# A nanobody against a Lactobacillus cysteine desulfurase

The target was a cysteine desulfurase from an unclassified Lactobacillus, possibly just one domain of it.

Target sequence: MLKEVNTIKGDDKSYRVNKNIKRYSLTDVGFAKTKRGNFVMQRSLDPMDPYTAKKKLKIAIDGDLKLLDMSTTDASGLRAIDIFKNTGDKEAIEQYHFLINNLLDREILEIDE

Starting nanobody, numbered sequentially like the target: QVQLQESGGGLVQAGGSLRLSCAASGRTDDLFVMGWFRQAPGKEREFVTAIDLYDGSTNYADSVKGRFTISRDNAKNTAYLQMNSLKPEDTAVYYCAGSTSLAAEGPSLYAYWGQGTQVTVSS

Predicted complex (target, then binder):
């Protein structure tokens, strides 16, 4: 759900849209504007299989750049999963952090303290 | 808010087909997922299928795979459920549901619900 602060399942850090966010930064990092005016990005957390993503990161930002939704999902893109559960999926966790750090560095997201 | 209205339910013989529609109105820009749930008398509401409104990805309960197909028409804010090869076990009230979350598997993750439409499959 789009809200001011969001956290994926199992993560201990929460995020919000960066106060300095620019619309061009969203398209530069691969967000697509929807017909409904939102910005959506989807990325594979399983880069070893380019034809079938087993796990995905999905992020949405509203058209006013105030609200955020985030989810890590299975291959269907509809079932939220906890990539940290048990021993976790090290490759997916590393890819998740790499993608999030890029969004932080580009001033799209910020950590909610 | 979002309002959901189902249509297309009814009585059908086993082996027959029905097509359900769910029209969404109101603040439909908030929806990321539309889905169908069903509830038979004395049982818990169960997931049937869902569709991502932006990329078209679908998920189906095992009991309906190969027989049911979900689709959408975003211009009309409408989701459809084509039900083929119907069985008496498919008899239930079918609920359309809408989620404002990017991922929505269980009924607690759906914020909006229709009133339901009865599907009865006679043997």
């Amino acid at each position: 759900m789009l809200k001011e602060v969001n956290t994926i399942k199992g993560d201990d850090k929460s995020y919000r849209v960066n106060k300095n966010i620019k619309r061009y930064s969203l398209t530069d990092v691969g967000f697509a504007k929807t017909k409904r005016g939102n910005f959506v990005m989807q990325r594979s957390l399983d880069p070893m299989d380019p034809y079938t993503a087993k796990k995905k990161l999905k992020i949405a930002i509203d058209g006013d750049l105030k609200l955020l939704d985030m989810s890590t999902t299975d291959a269907s893109g509809l079932r939220a999963i906890d990539i940290f559960k048990n021993t976790g999926d090290k490759e997916a966790i590393e890819q998740y952090h790499f993608l999030i750090n890029n969004l932080l560095d580009r001033e799209i997201l910020e950590i909610d303290e | 808010q979002v309002q959901l209205q189902e249509s297309g339910g009814g009585l059908v013989q086993a082996g027959g087909s029905l097509r359900l529609s769910c029209a969404a109105s109101g603040r439909t820009d908030d929806l990321f997922v539309m889905g169908w749930f069903r509830q038979a008398p004395g049982k818990e509401r169960e997931f049937v299928t869902a569709i991502d409104l932006y990329d078209g990805s679908t998920n189906y309960a095992d009991s309906v795979k190969g027989r049911f197909t979900i689709s959408r028409d975003n211009a009309k804010n409408t989701a459809y459920l084509q039900m083929n090869s119907l069985k008496p076990e498919d008899t239930a009230v079918y609920y359309c549901a809408g989620s404002t979350s990017l991922a929505a598997e269980g009924p607690s993750l759906y914020a909006y619900w229709g009133q339901g439409t009865q599907v009865t499959v006679s043997s």

Every structure and binding outcome here came from a model, and none was measured.

## The CDR3 tip and CDR1

Round 1 combined L102->F and A103->V in the nanobody's CDR3, and the result was a predicted loss. L102 had rested against the target's K58, I59, A60, D69 and M70, with backbone hydrogen bonds to K58 and D69, while A103 lay against target L78 and A80. The variant could not be placed reliably. Both replacements were bulkier, so crowding was plausible, though neither could be singled out.

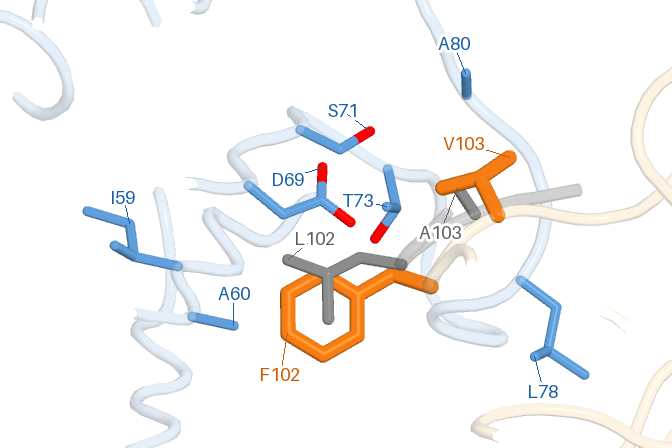
L102->F and A103->V near target I59, A60, D69 and L78, with old side chains in gray, new ones in orange and target residues in blue. Throughout, dashed lines are the polar contacts of just the one model drawn; the text counts only contacts that most of the models share.

Round 2 paired F32->L in CDR1 with S57->Y in CDR2, which was predicted to weaken binding. F32 had leaned on target L2 and A60, whereas S57 only grazed target K56, S76 and L78. Again the model found no convincing arrangement, and either mutation might have been responsible.

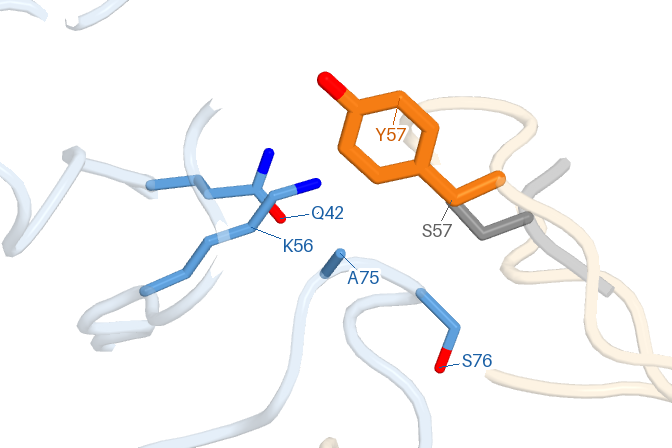
S57->Y near target Q42, K56, A75 and S76.

In round 3, F32->Y alone made the nanobody less likely to bind, by the model. Tyrosine added only a hydroxyl to the ring that had met target L2 and A60, yet the binding mode became uncertain. That nonpolar spot may have had no room or partner for a polar tip. The starting sequence remained the parent.

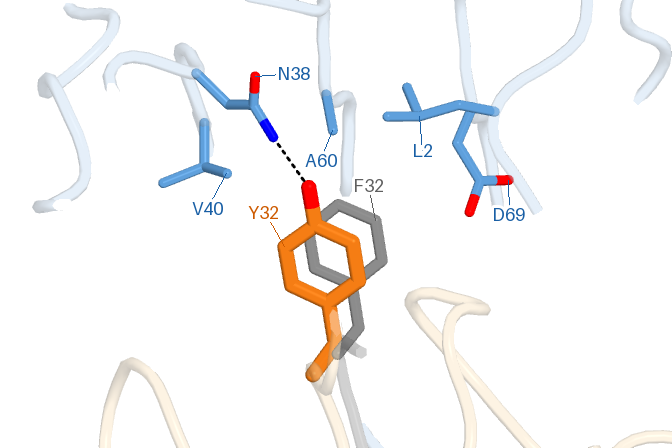
F32->Y among target L2, N38, V40, A60 and D69.

## The L78–R79 loop and R36

Round 4 tried E105->M in CDR3, and predicted binding stayed about level. The glutamate had formed a salt bridge with target R79, while methionine lay along both L78 and R79. Nanobody N59 picked up a hydrogen bond to target S76, but L102 lost touch with target M70, and A103 with target A80. The gains and losses seemed to cancel, and the mutation was not kept.

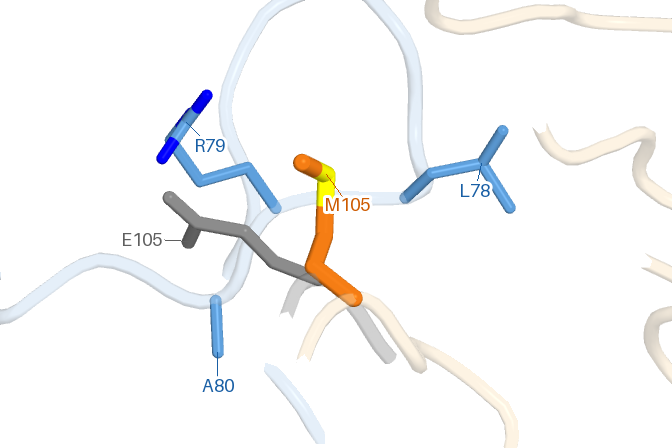
E105->M beside target L78, R79 and A80.

L53->V, in round 5, also left the prediction essentially unchanged. This CDR2 leucine had only brushed target R36, and the shorter valine made no lasting contact, so there was probably little to lose. The parent stayed as it was.

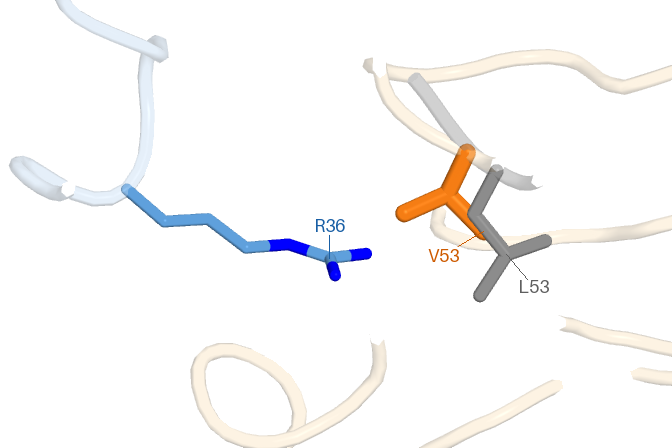
L53->V near target R36.

## Around the target's K56 and K58

Round 6 introduced S57->D in CDR2 and brought a predicted gain. Where serine had hardly reached the target, aspartate formed salt bridges with K56 and K58 and settled against S76. Nanobody D55 also paired with target K58, although the backbone hydrogen bond from L102 to that lysine disappeared. A negative charge apparently suited these neighboring positive side chains. This variant became the parent.

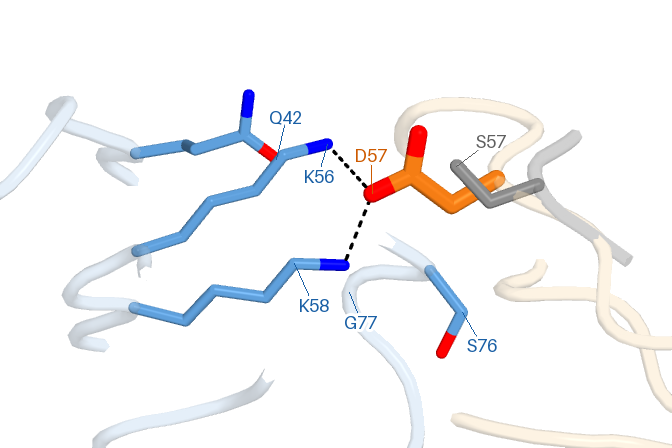
S57->D among target Q42, K56, K58, S76 and G77.

Round 7 made F32->P in CDR1, and the model expected weaker binding. Proline kept no regular contact in place of the ring's packing on target L2 and A60. It offered less reach and also constrained the backbone, either of which could have mattered.

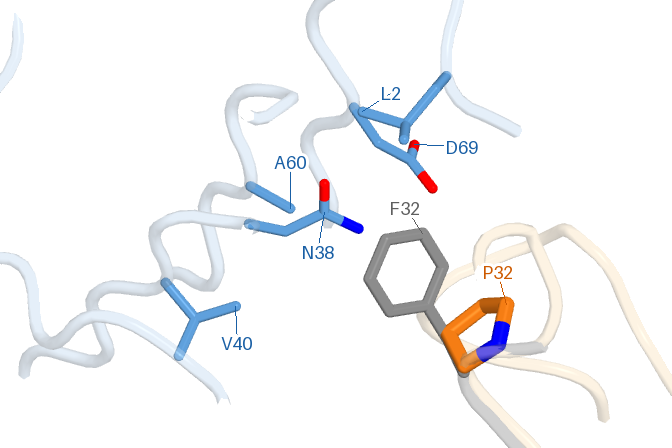
F32->P near target L2, N38, V40, A60 and D69.

With L102->N in round 8 came a large predicted loss. Leucine had nestled among target K58, I59, A60, D69 and M70, its backbone still hydrogen-bonded to D69. With asparagine, no dependable complex emerged. The two side chains are similar in size, which suggested that leucine's nonpolar character was important.

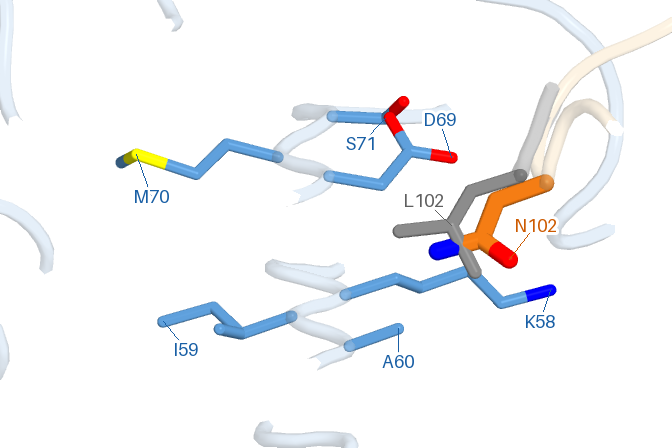
L102->N by target K58, I59, A60, D69, M70 and S71.

Round 9, D57->N, was predicted to weaken binding sharply. The salt bridges to target K56 and K58 vanished, leaving asparagine only skimming the surface. Nanobody D55 lost its pairing with target K58, and framework N77 its hydrogen bond to target R36. Because asparagine has nearly the shape of aspartate, this comparison pointed to charge as the useful property.

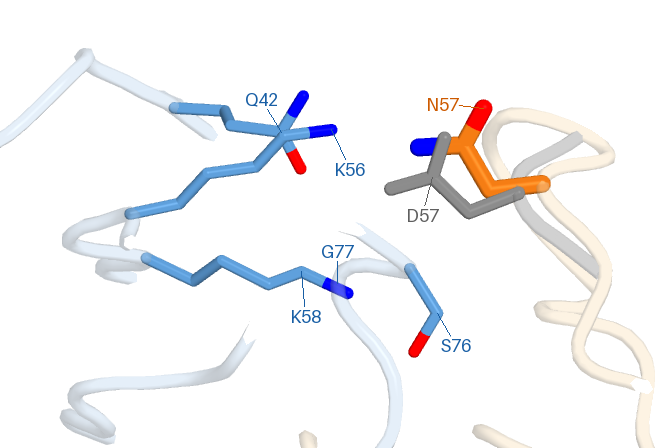
D57->N near target Q42, K56, K58, S76 and G77.

L102->D followed in round 10, leaving the nanobody far less likely to bind, by the model. The leucine's packing across the target strands gave way to an unreliable placement. A carboxylate here would probably have had to shed water and sit near the like charge of target D69. Being close to target K58 was evidently not enough to make an acid welcome.

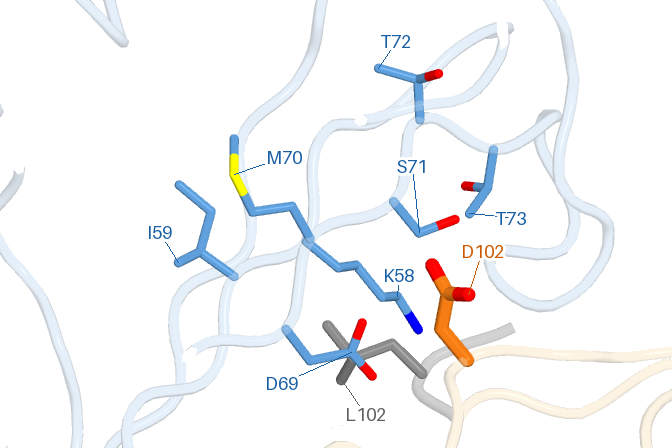
L102->D, with the variant laid onto the parent's pose, near target K58, I59, D69, M70 and S71.

Round 11 combined D57->S with L102->F, for another large predicted loss. The parent had used D57 to engage the target lysines and L102 to pack beside I59 and A60, but the variant had no trustworthy pose. Restoring serine removed a charge that had already helped, so the phenylalanine's share of the damage was unclear. The parent still carried only S57->D.

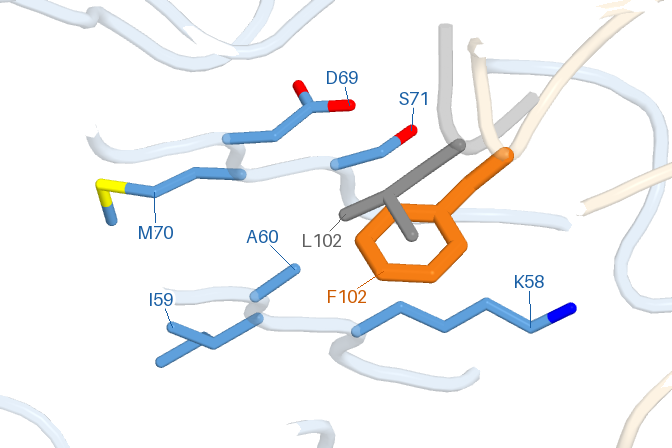
L102->F by target K58, I59, A60, D69, M70 and S71.

## CDR3 along the target's loops and strands

Round 12 returned to E105->M, now alongside D57, and it was predicted to strengthen binding. Methionine again exchanged the salt bridge with target R79 for packing on L78 and R79, and nanobody N59 again gained a hydrogen bond to target S76. Nanobody S101 lost its hydrogen bond to the backbone of target M1.

A flexible nonpolar side chain plausibly suited the leucine and the hydrocarbon stretch of the arginine. The packing losses of round 4 did not recur, though the contacts did not fully explain why the parent made such a difference. M105 was carried forward with D57.

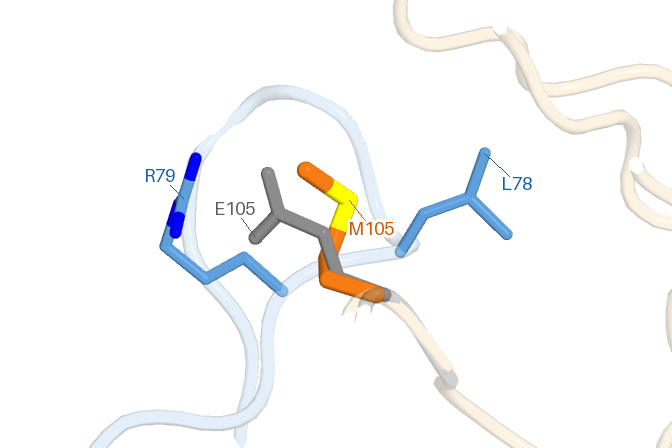
E105->M beside target L78 and R79.

In round 13, D57->N and L102->Y together produced a steep predicted loss. N57 again made only glancing contact, without salt bridges. Y102 kept the backbone hydrogen bond to target D69 and the packing on K58, I59 and A60, and it reached V40, but it no longer packed on D69 or M70. Nanobody A103 also came away from target L78. Since D57->N had been very costly alone, this said little about tyrosine itself.

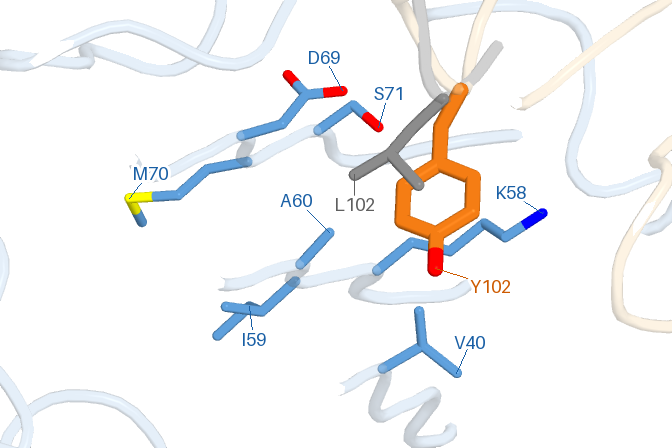
L102->Y among target V40, K58, I59, A60, D69, M70 and S71.

Round 14 tested T100->I in CDR3, with no appreciable change in predicted binding. Threonine had made a backbone-to-backbone hydrogen bond with target M1, and isoleucine packed against that residue instead. One contact seemed about as good as the other, and the parent kept T100.

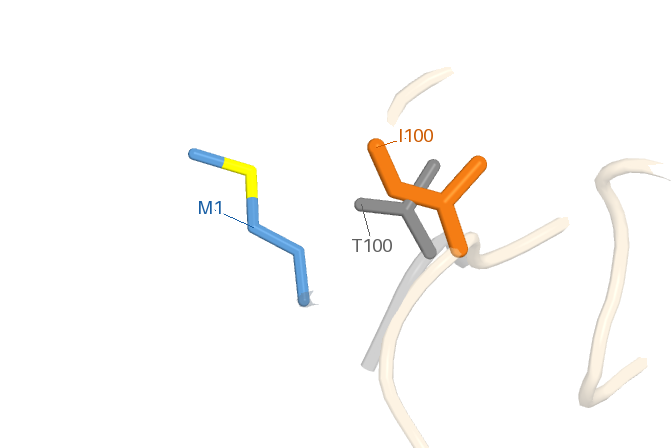
T100->I beside target M1.

## The surface around T34 and R36

Y54->G in CDR2, the mutation of round 15, was predicted to weaken binding greatly. Tyrosine had rested on target T34, and glycine had no steady contact. The effect spread along the loop: nanobody D55 and D57 both lost their salt bridges to target K58, and D57 left target S76. Glycine's flexibility may have unsettled the loop that presented those acids.

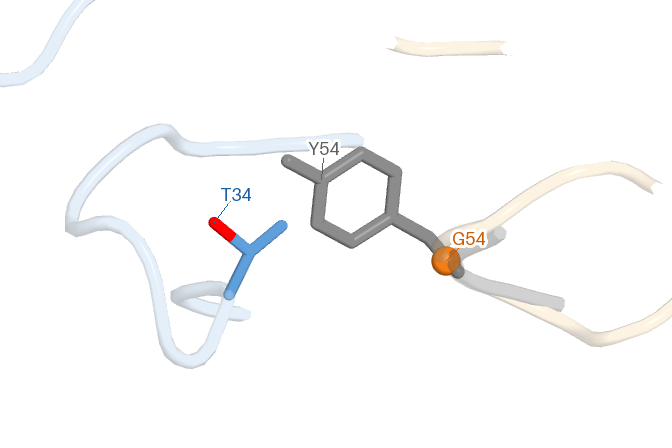
Y54->G near target T34.

Round 16 combined T28->G in CDR1 with Y54->N in CDR2, and the nanobody became more likely to bind, by the model. T28 had hydrogen-bonded to target R36, which glycine barely approached. Nanobody D30 took over from D29 in packing on R36 and added a hydrogen bond to target N38. At position 54, asparagine lay against target V40, where tyrosine had met T34.

CDR1 may have rearranged to bring D30 into play, but neither mutation was tested alone, so the credit could not be divided. Position 54 apparently did not need an aromatic ring, at least alongside G28. Both mutations entered the parent.

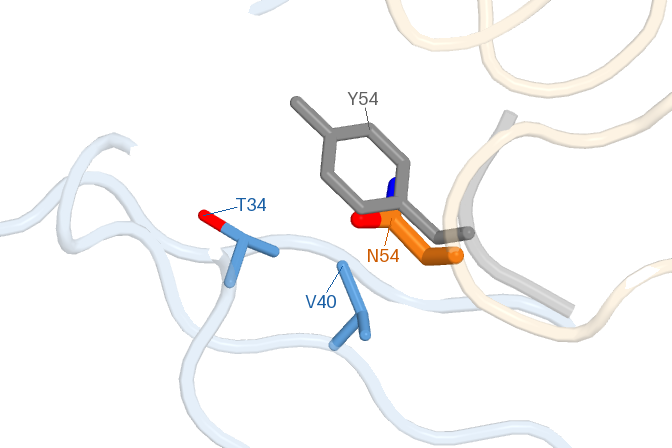
Y54->N near target T34 and V40.

## The target's N-terminus

Round 17 tried T100->I on this parent, and the prediction hardly moved. Threonine now had only faint contact with target M1, L2 and D69, while isoleucine packed on M1. As before, packing on this possibly mobile chain end brought no clear benefit, and the mutation was left out.

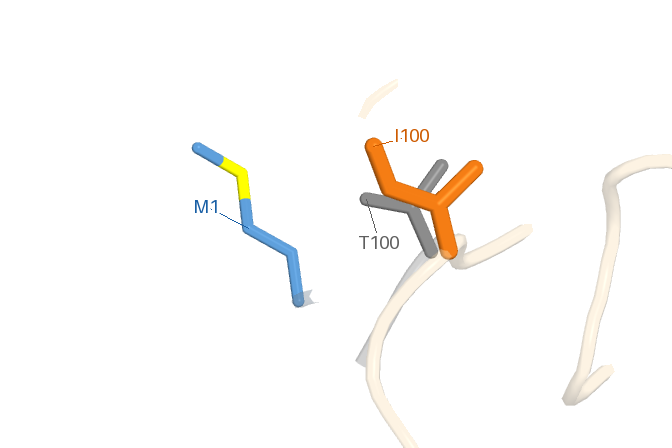
T100->I next to target M1.

## The complex as a whole

The best design was the one from round 16, carrying T28->G, Y54->N, S57->D and E105->M. It showed a large predicted gain over the start, and its interface was modelled with confidence.

Final nanobody: QVQLQESGGGLVQAGGSLRLSCAASGRGDDLFVMGWFRQAPGKEREFVTAIDLNDGDTNYADSVKGRFTISRDNAKNTAYLQMNSLKPEDTAVYYCAGSTSLAAMGPSLYAYWGQGTQVTVSS

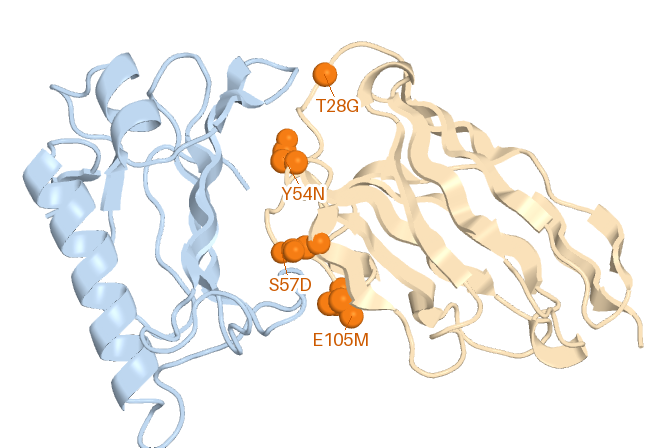
The whole final complex, with the target in pale blue, the nanobody in pale orange and side chains that differ from the start as orange spheres.

So what did this target want? The predictions favored acidic side chains facing its K56 and K58, supplied by nanobody D52, D55 and D57. The evidence was clearest at position 57, where aspartate outdid both serine and asparagine.

They also favored well-fitted nonpolar packing, with nanobody L102 on the strands around target I59, A60 and M70, and F32 on target L2 and A60. Nanobody V33, N59, A103 and M105 gathered around target L78, whose backbone paired with that of A104, although methionine at 105 helped only once D57 was present. Nanobody G28 and N54 were favored as a pair, accompanied by D30 meeting target R36 and N38. The swaps tried at nanobody positions 53 and 100 mattered little.

The predictions argued against removing the charge at nanobody position 57, putting asparagine or aspartate at 102, tyrosine or proline at 32, or glycine at 54. Aromatic residues at 102 appeared only in unfavorable combinations, so leucine remained the best-supported choice there.